# Editing a nanobody against a TlpA family disulfide reductase

The nanobody covers a mixed surface on a TlpA family protein disulfide reductase from Ichthyocystis. Loops there expose backbone groups and greasy side chains, beside a helix bearing both hydrophobic and charged residues. All structures and binding outcomes here are computed, not measured.

Target sequence: MVGIDGKLATVRAEPGQVVFSNFWGTWCDSCEKEINLILGLYRDYFPLSVKFVSVAVDSIEDVVVFNKKKMITYPVYVSDISAIRFLLKYGDSSGVLPFTLVAHGRFRRAFVGELKDKAIREFIDKELCLVRKDVGL

Starting nanobody: QVQLVESGGGLVQAGGSLRLSCAASGITIKNYALAWYRQDPGKQRALVARIFSEKMKLYDDSVKGRFTISRDNAKNTVHLQMNSLKPEDTAVYYCNAIDTRTREEYWGQGTQVTVSS

Numbering is sequential along each chain and follows no antibody scheme. Edits are always to the binder, and target residues are marked as such. Each step modifies the current lead, the best design so far.

## Step 1: R50→Y

Would swapping in R50→Y improve predicted binding?

Result: No, it is a setback. In CDR2, R50 hydrogen-bonds to the backbone of target S94, while the tyrosine variant cannot be placed reliably. A stiff ring may be unable to reproduce arginine's flexible reach.

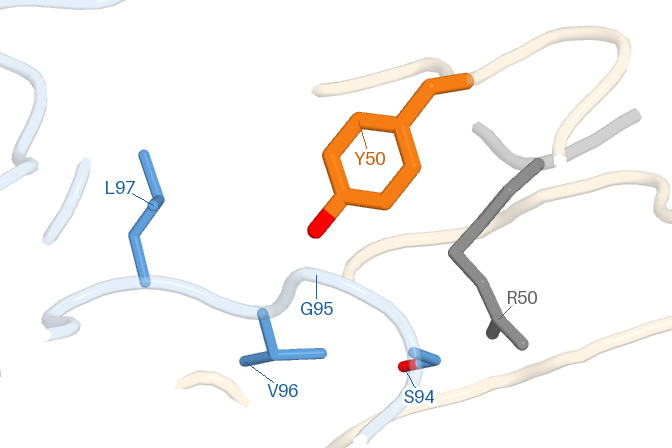
R50→Y near target S94 to L97, with the old side chain gray, the new one orange and target residues blue. The close-ups each come from a single predicted structure, whose polar contacts are dashed; some don't hold up in repeat predictions, and the text doesn't count them.

## Step 2: F52→W/R103→Y

Is F52→W/R103→Y a predicted upgrade over the current lead?

Result: No, it is a large downgrade. F52 in CDR2 nestles among target W27, I81, I84 and G95. R103 in CDR3 forms a salt bridge with target D92, bonds to the target's V96 backbone and touches its V96 and V112. The variant has no dependable pose, and either bulky ring could be responsible.

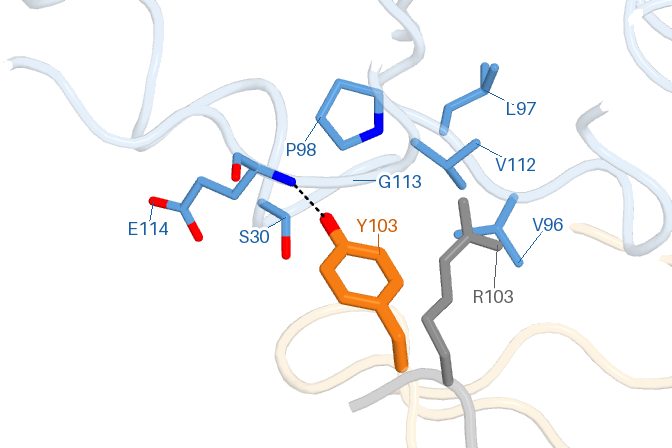
R103→Y near target V96, V112 and E114.

## Step 3: L58→V

Suppose L58→V is swapped in. Is that an upgrade for modelled binding?

Result: No, a steep downgrade. L58 in CDR2 rests against target I81 and R85, and with valine the complex becomes uncertain. The shorter side chain probably fails to reach this helix.

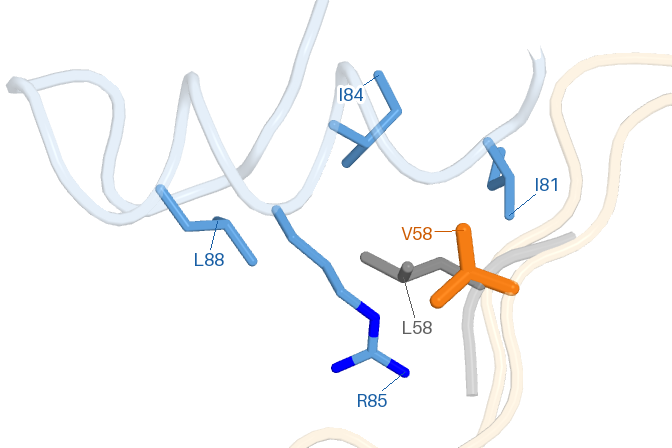
L58→V beside target I81, I84, R85 and L88.

## Step 4: I98→P/R103→Q

Is the predicted effect of I98→P/R103→Q enhancing, neutral or detrimental?

Result: About neutral, so the lead stays. Proline preserves the contact that CDR3's I98 makes with target V96. Q103 trades arginine's contacts, including the salt bridge, for a hydrogen bond to the target's V112 backbone. Binder T100 gains a backbone bond with target E114, and binder R50 leans on target S94, perhaps offsetting the losses.

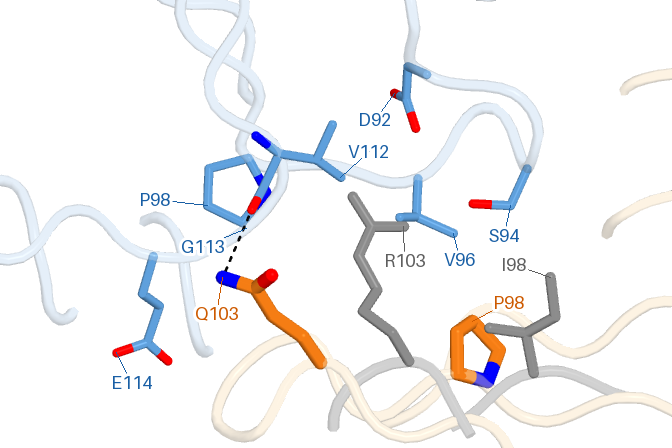
I98→P/R103→Q near target D92, V96, V112 and E114.

## Step 5: L58→P/Y59→G

How is L58→P/Y59→G expected to fare against the current lead?

Result: Far worse. In the lead, L58 touches target I81 and R85, and the backbone of Y59 bonds to that same arginine. The variant finds no convincing position. Proline next to flexible glycine may distort this stretch of CDR2.

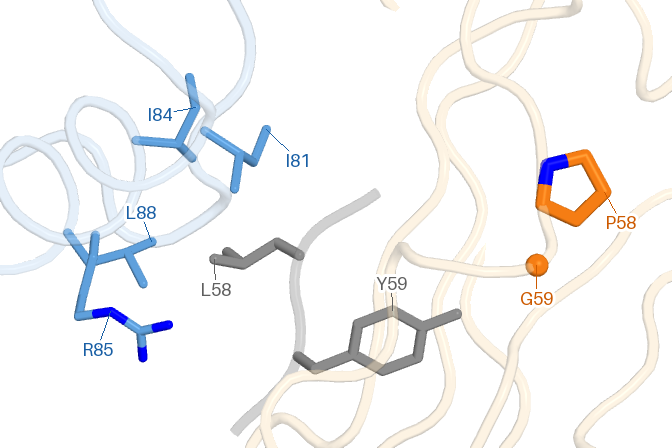
L58→P/Y59→G laid onto the earlier design's pose, beside target I81, I84, R85 and L88.

## Step 6: F52→Y/K57→I

Would adopting F52→Y/K57→I improve predicted binding?

Result: Yes, and both edits are carried forward. Y52 keeps phenylalanine's contacts, adds target V96 and hydrogen-bonds to the backbone of target S94 and G95. Its hydroxyl suits a greasy hollow edged by exposed backbone. Position 57 in CDR2 only grazes target I81 before and after, so tyrosine is the likelier contributor, though neither edit is tested alone.

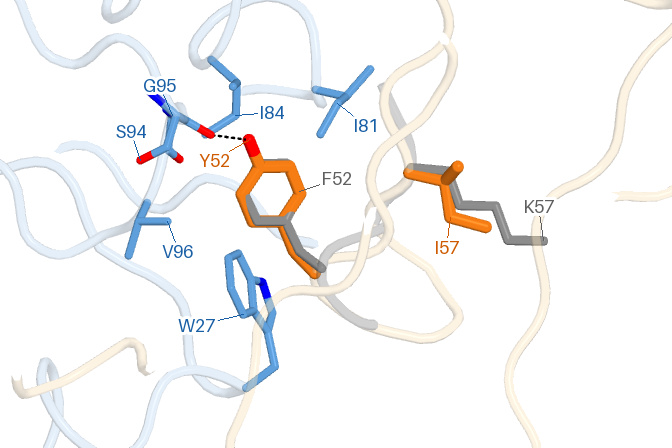
F52→Y/K57→I near target W27, I81, S94 and G95.

## Step 7: R50→L/T100→Y

Is R50→L/T100→Y an upgrade in predicted binding?

Result: No, it is a severe downgrade. R50 touches and bonds to target S94, while T100 in CDR3 lies against target V96. No trustworthy pose remains. Leucine cannot supply arginine's hydrogen bond, and tyrosine may crowd the target loop.

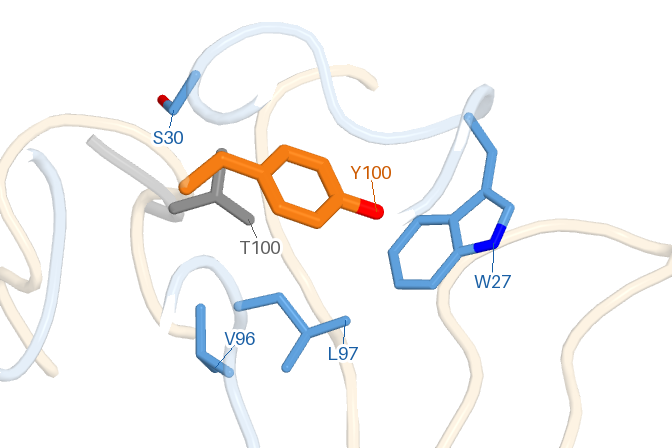
T100→Y near target W27, S30, V96 and L97.

## Step 8: K55→N/M56→Y

Suppose CDR2 takes K55→N/M56→Y. Does modelled binding benefit?

Result: No, a downgrade. K55 forms a salt bridge with target D62, whereas N55 has no lasting partner. Y56 retains methionine's contacts with target W27, V57, D58 and I81, adding hydrogen bonds to target D58 and the S59 backbone. The lost charge pair may outweigh these gains, but the edits are not separated.

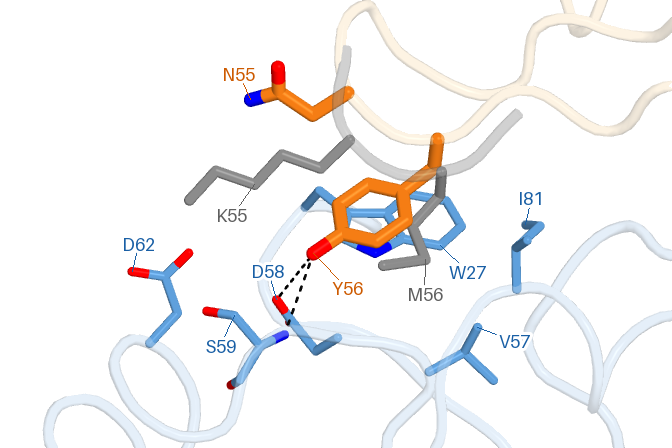
K55→N/M56→Y near target W27, D58, S59 and D62.

## Step 9: Y52→L/I98→T

Is Y52→L/I98→T predicted to be enhancing, neutral or detrimental?

Result: Strongly detrimental. Y52 fills its hollow and bonds to the backbone of target S94 and G95, while I98 only brushes target S94 and V96. The variant's placement is unresolved. Losing the ring and hydroxyl seems the likelier cause, although threonine may contribute.

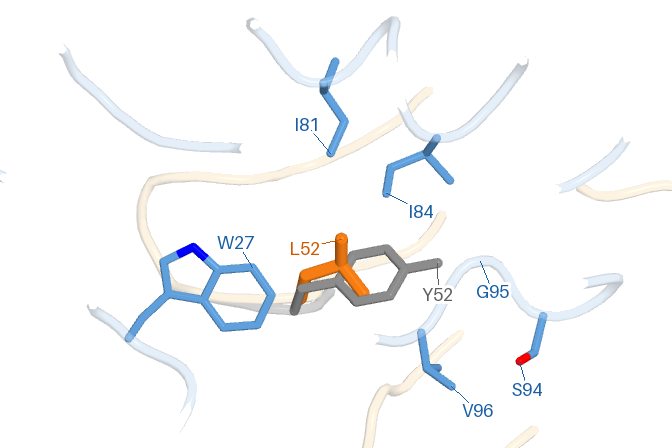
Y52→L among target W27, I81, I84 and G95.

## Step 10: A33→Q/I98→V

How does A33→Q/I98→V fare in the prediction?

Result: Better, and the pair joins the lead. A33 in CDR1 scarcely reaches target V96, but the longer, polar glutamine bonds to the target's L97 backbone. V98 sits against target V96 more fully than isoleucine does. Binder T100 gains bonds to target S30 and the E114 backbone.

The gain comes despite losing Y52's bond to target S94 and the salt bridges to target D62 and D92. This suggests a resettled interface, for which neither edit alone can be credited.

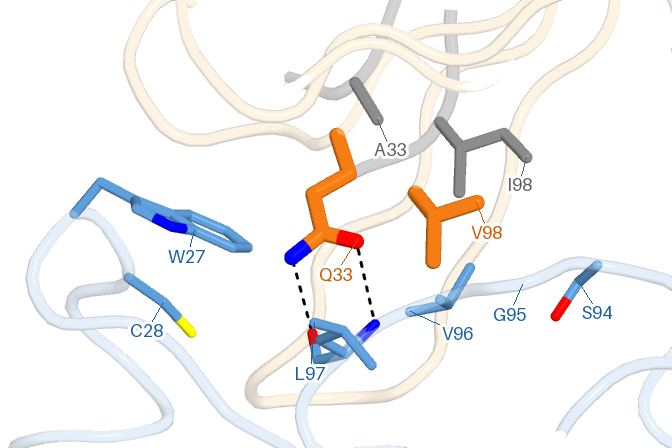
A33→Q/I98→V near target S94, V96 and L97.

## Step 11: Q33→I/Y52→L

Would switching to Q33→I/Y52→L improve expected binding?

Result: No, it is a major setback. Q33 and Y52 bond to the backbone of target L97 and G95, respectively. Neither replacement side chain can do so, and leucine offers less surface than the ring. These losses may explain why the variant has no reliable pose.

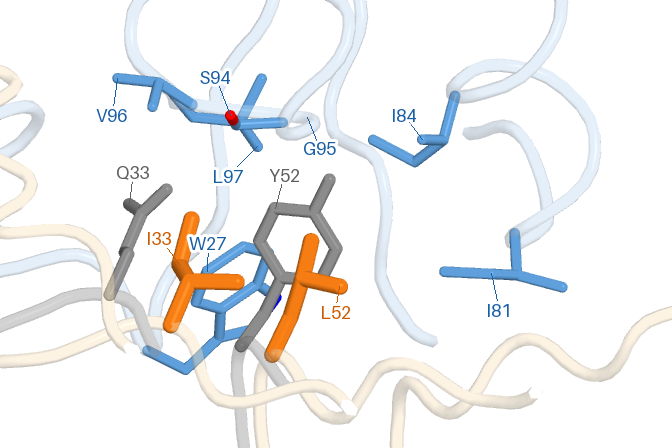
Q33→I/Y52→L near target W27, G95 and L97.

## Step 12: R50→S/Y52→V

Is R50→S/Y52→V a predicted upgrade?

Result: No, it is a large downgrade. R50 and Y52 hold the backbone of target S94 and G95, and with both shortened the binding arrangement is unclear. Serine probably cannot reach the loop, and valine likely leaves the hollow underfilled.

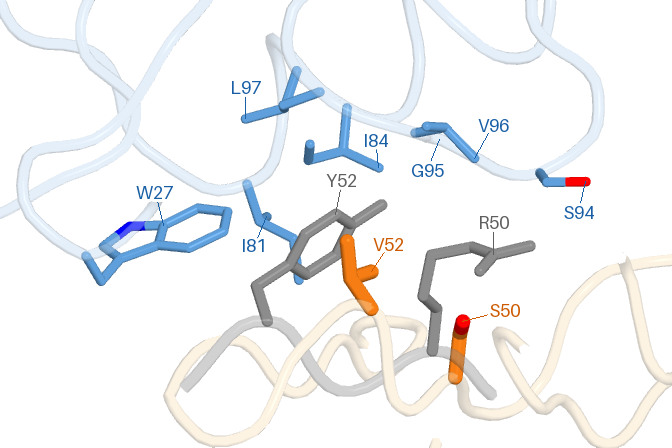
R50→S/Y52→V near target W27, I84, S94 and G95.

## Step 13: V98→L

Suppose V98→L goes in. Is that an upgrade for computed binding?

Result: No, a downgrade. Both residues touch target V96, but binder R103 loses its contact with target V112. Leucine's different shape may nudge CDR3 out of position.

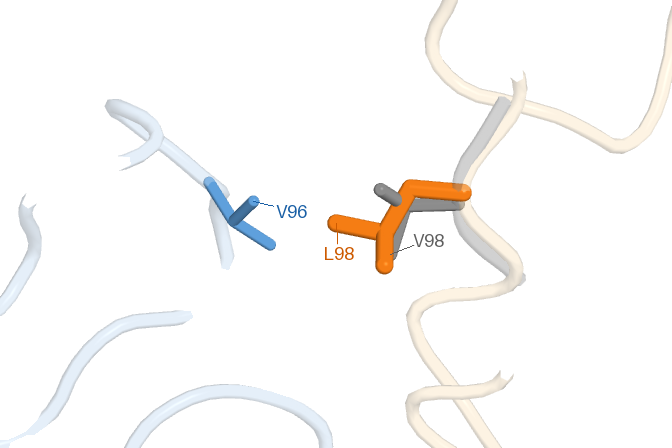
V98→L beside target V96.

## Step 14: L58→D/T100→V

Is the modelled effect of L58→D/T100→V enhancing, neutral or detrimental?

Result: Strongly detrimental. L58 lies against target I81 and R85. T100 touches target V96, bonds to target S30 and pairs backbones with target E114. The variant cannot be positioned with confidence. Aspartate puts a charge by a greasy patch, even with target R85 nearby, and valine lacks threonine's hydroxyl. Either could be costly.

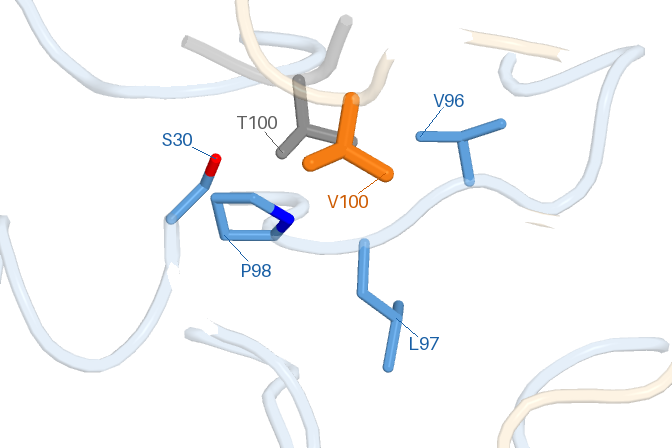
T100→V near target S30, V96, L97 and P98.

## Step 15: Y59→F

How is Y59→F predicted to fare against the current lead?

Result: Better, so it is kept. Both residues bond to target R85 through their backbone, which needs no hydroxyl. Binder M56 loses its contact with target W27. The contacts do not explain the improvement.

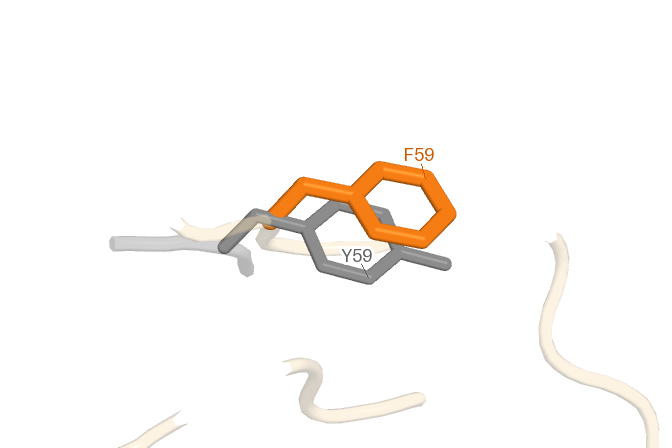
Y59→F, with no target residue close enough to be drawn.

## Step 16: L58→F/R101→S

Would taking up L58→F/R101→S improve predicted binding?

Result: Yes, and both edits are kept. F58 extends leucine's contacts with target I81 and R85 to target I84 and L88, plausibly because a broad ring covers more of the helix. In CDR3, R101 lies against target E114 and pairs with its backbone, whereas S101 makes a hydrogen bond to that residue.

Binder L47 and M56 gain contacts with target L88 and I81, respectively, and binder T100 bonds to the target's L97 backbone. Each edit's share is unknown.

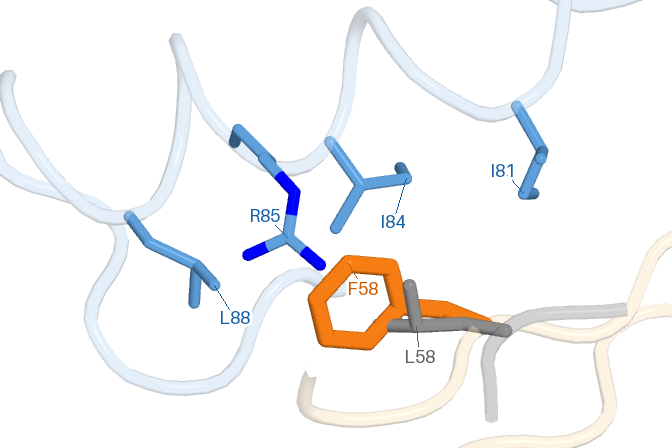
L58→F beside target I81, I84, R85 and L88.

## The resulting design

The best design carries A33→Q/F52→Y/K57→I/L58→F/Y59→F/I98→V/R101→S. It is predicted to bind far better than the start, with a confidently modelled interface.

Final sequence: QVQLVESGGGLVQAGGSLRLSCAASGITIKNYQLAWYRQDPGKQRALVARIYSEKMIFFDDSVKGRFTISRDNAKNTVHLQMNSLKPEDTAVYYCNAVDTSTREEYWGQGTQVTVSS

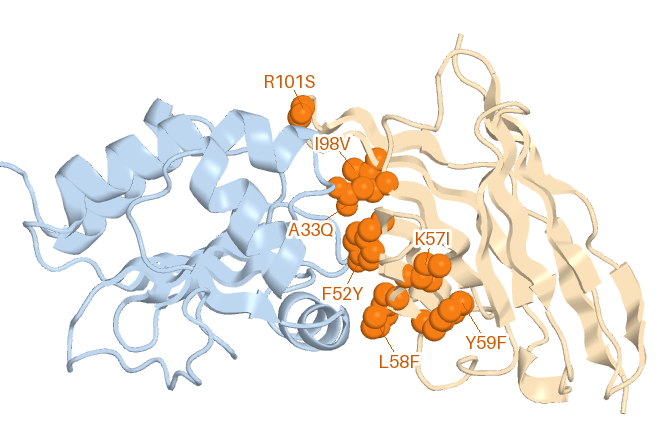
The whole final complex, with the target pale blue, the binder pale orange and side chains that differ from the start as orange spheres.

## What this target wants

The predictions favor aromatic cover for the target's hydrophobic surface: tyrosine at binder 52, against target W27, I81, I84 and G95, and phenylalanine at binder 58, along the helix from target I81 to L88. Binder M56 extends that cover. Phenylalanine is also preferred to tyrosine at binder 59, for unclear reasons.

They also favor polar side chains that reach the target's S94 to L97 backbone, namely binder R50, Y52 and Q33. In CDR3, compact V98 suits target V96, while the small hydroxyl-bearing T100 and S101 meet target S30 and E114. Binder K55 and D61 pair with target D62 and R85 in the final model, but the salt bridge to target D92 appears dispensable.

The predictions argue against replacing binder R50, placing valine at 58 or using leucine at 98. Tryptophan or aliphatic residues at 52, proline or aspartate at 58, and tyrosine or valine at 100 also look unfavorable, though each appears only alongside another edit.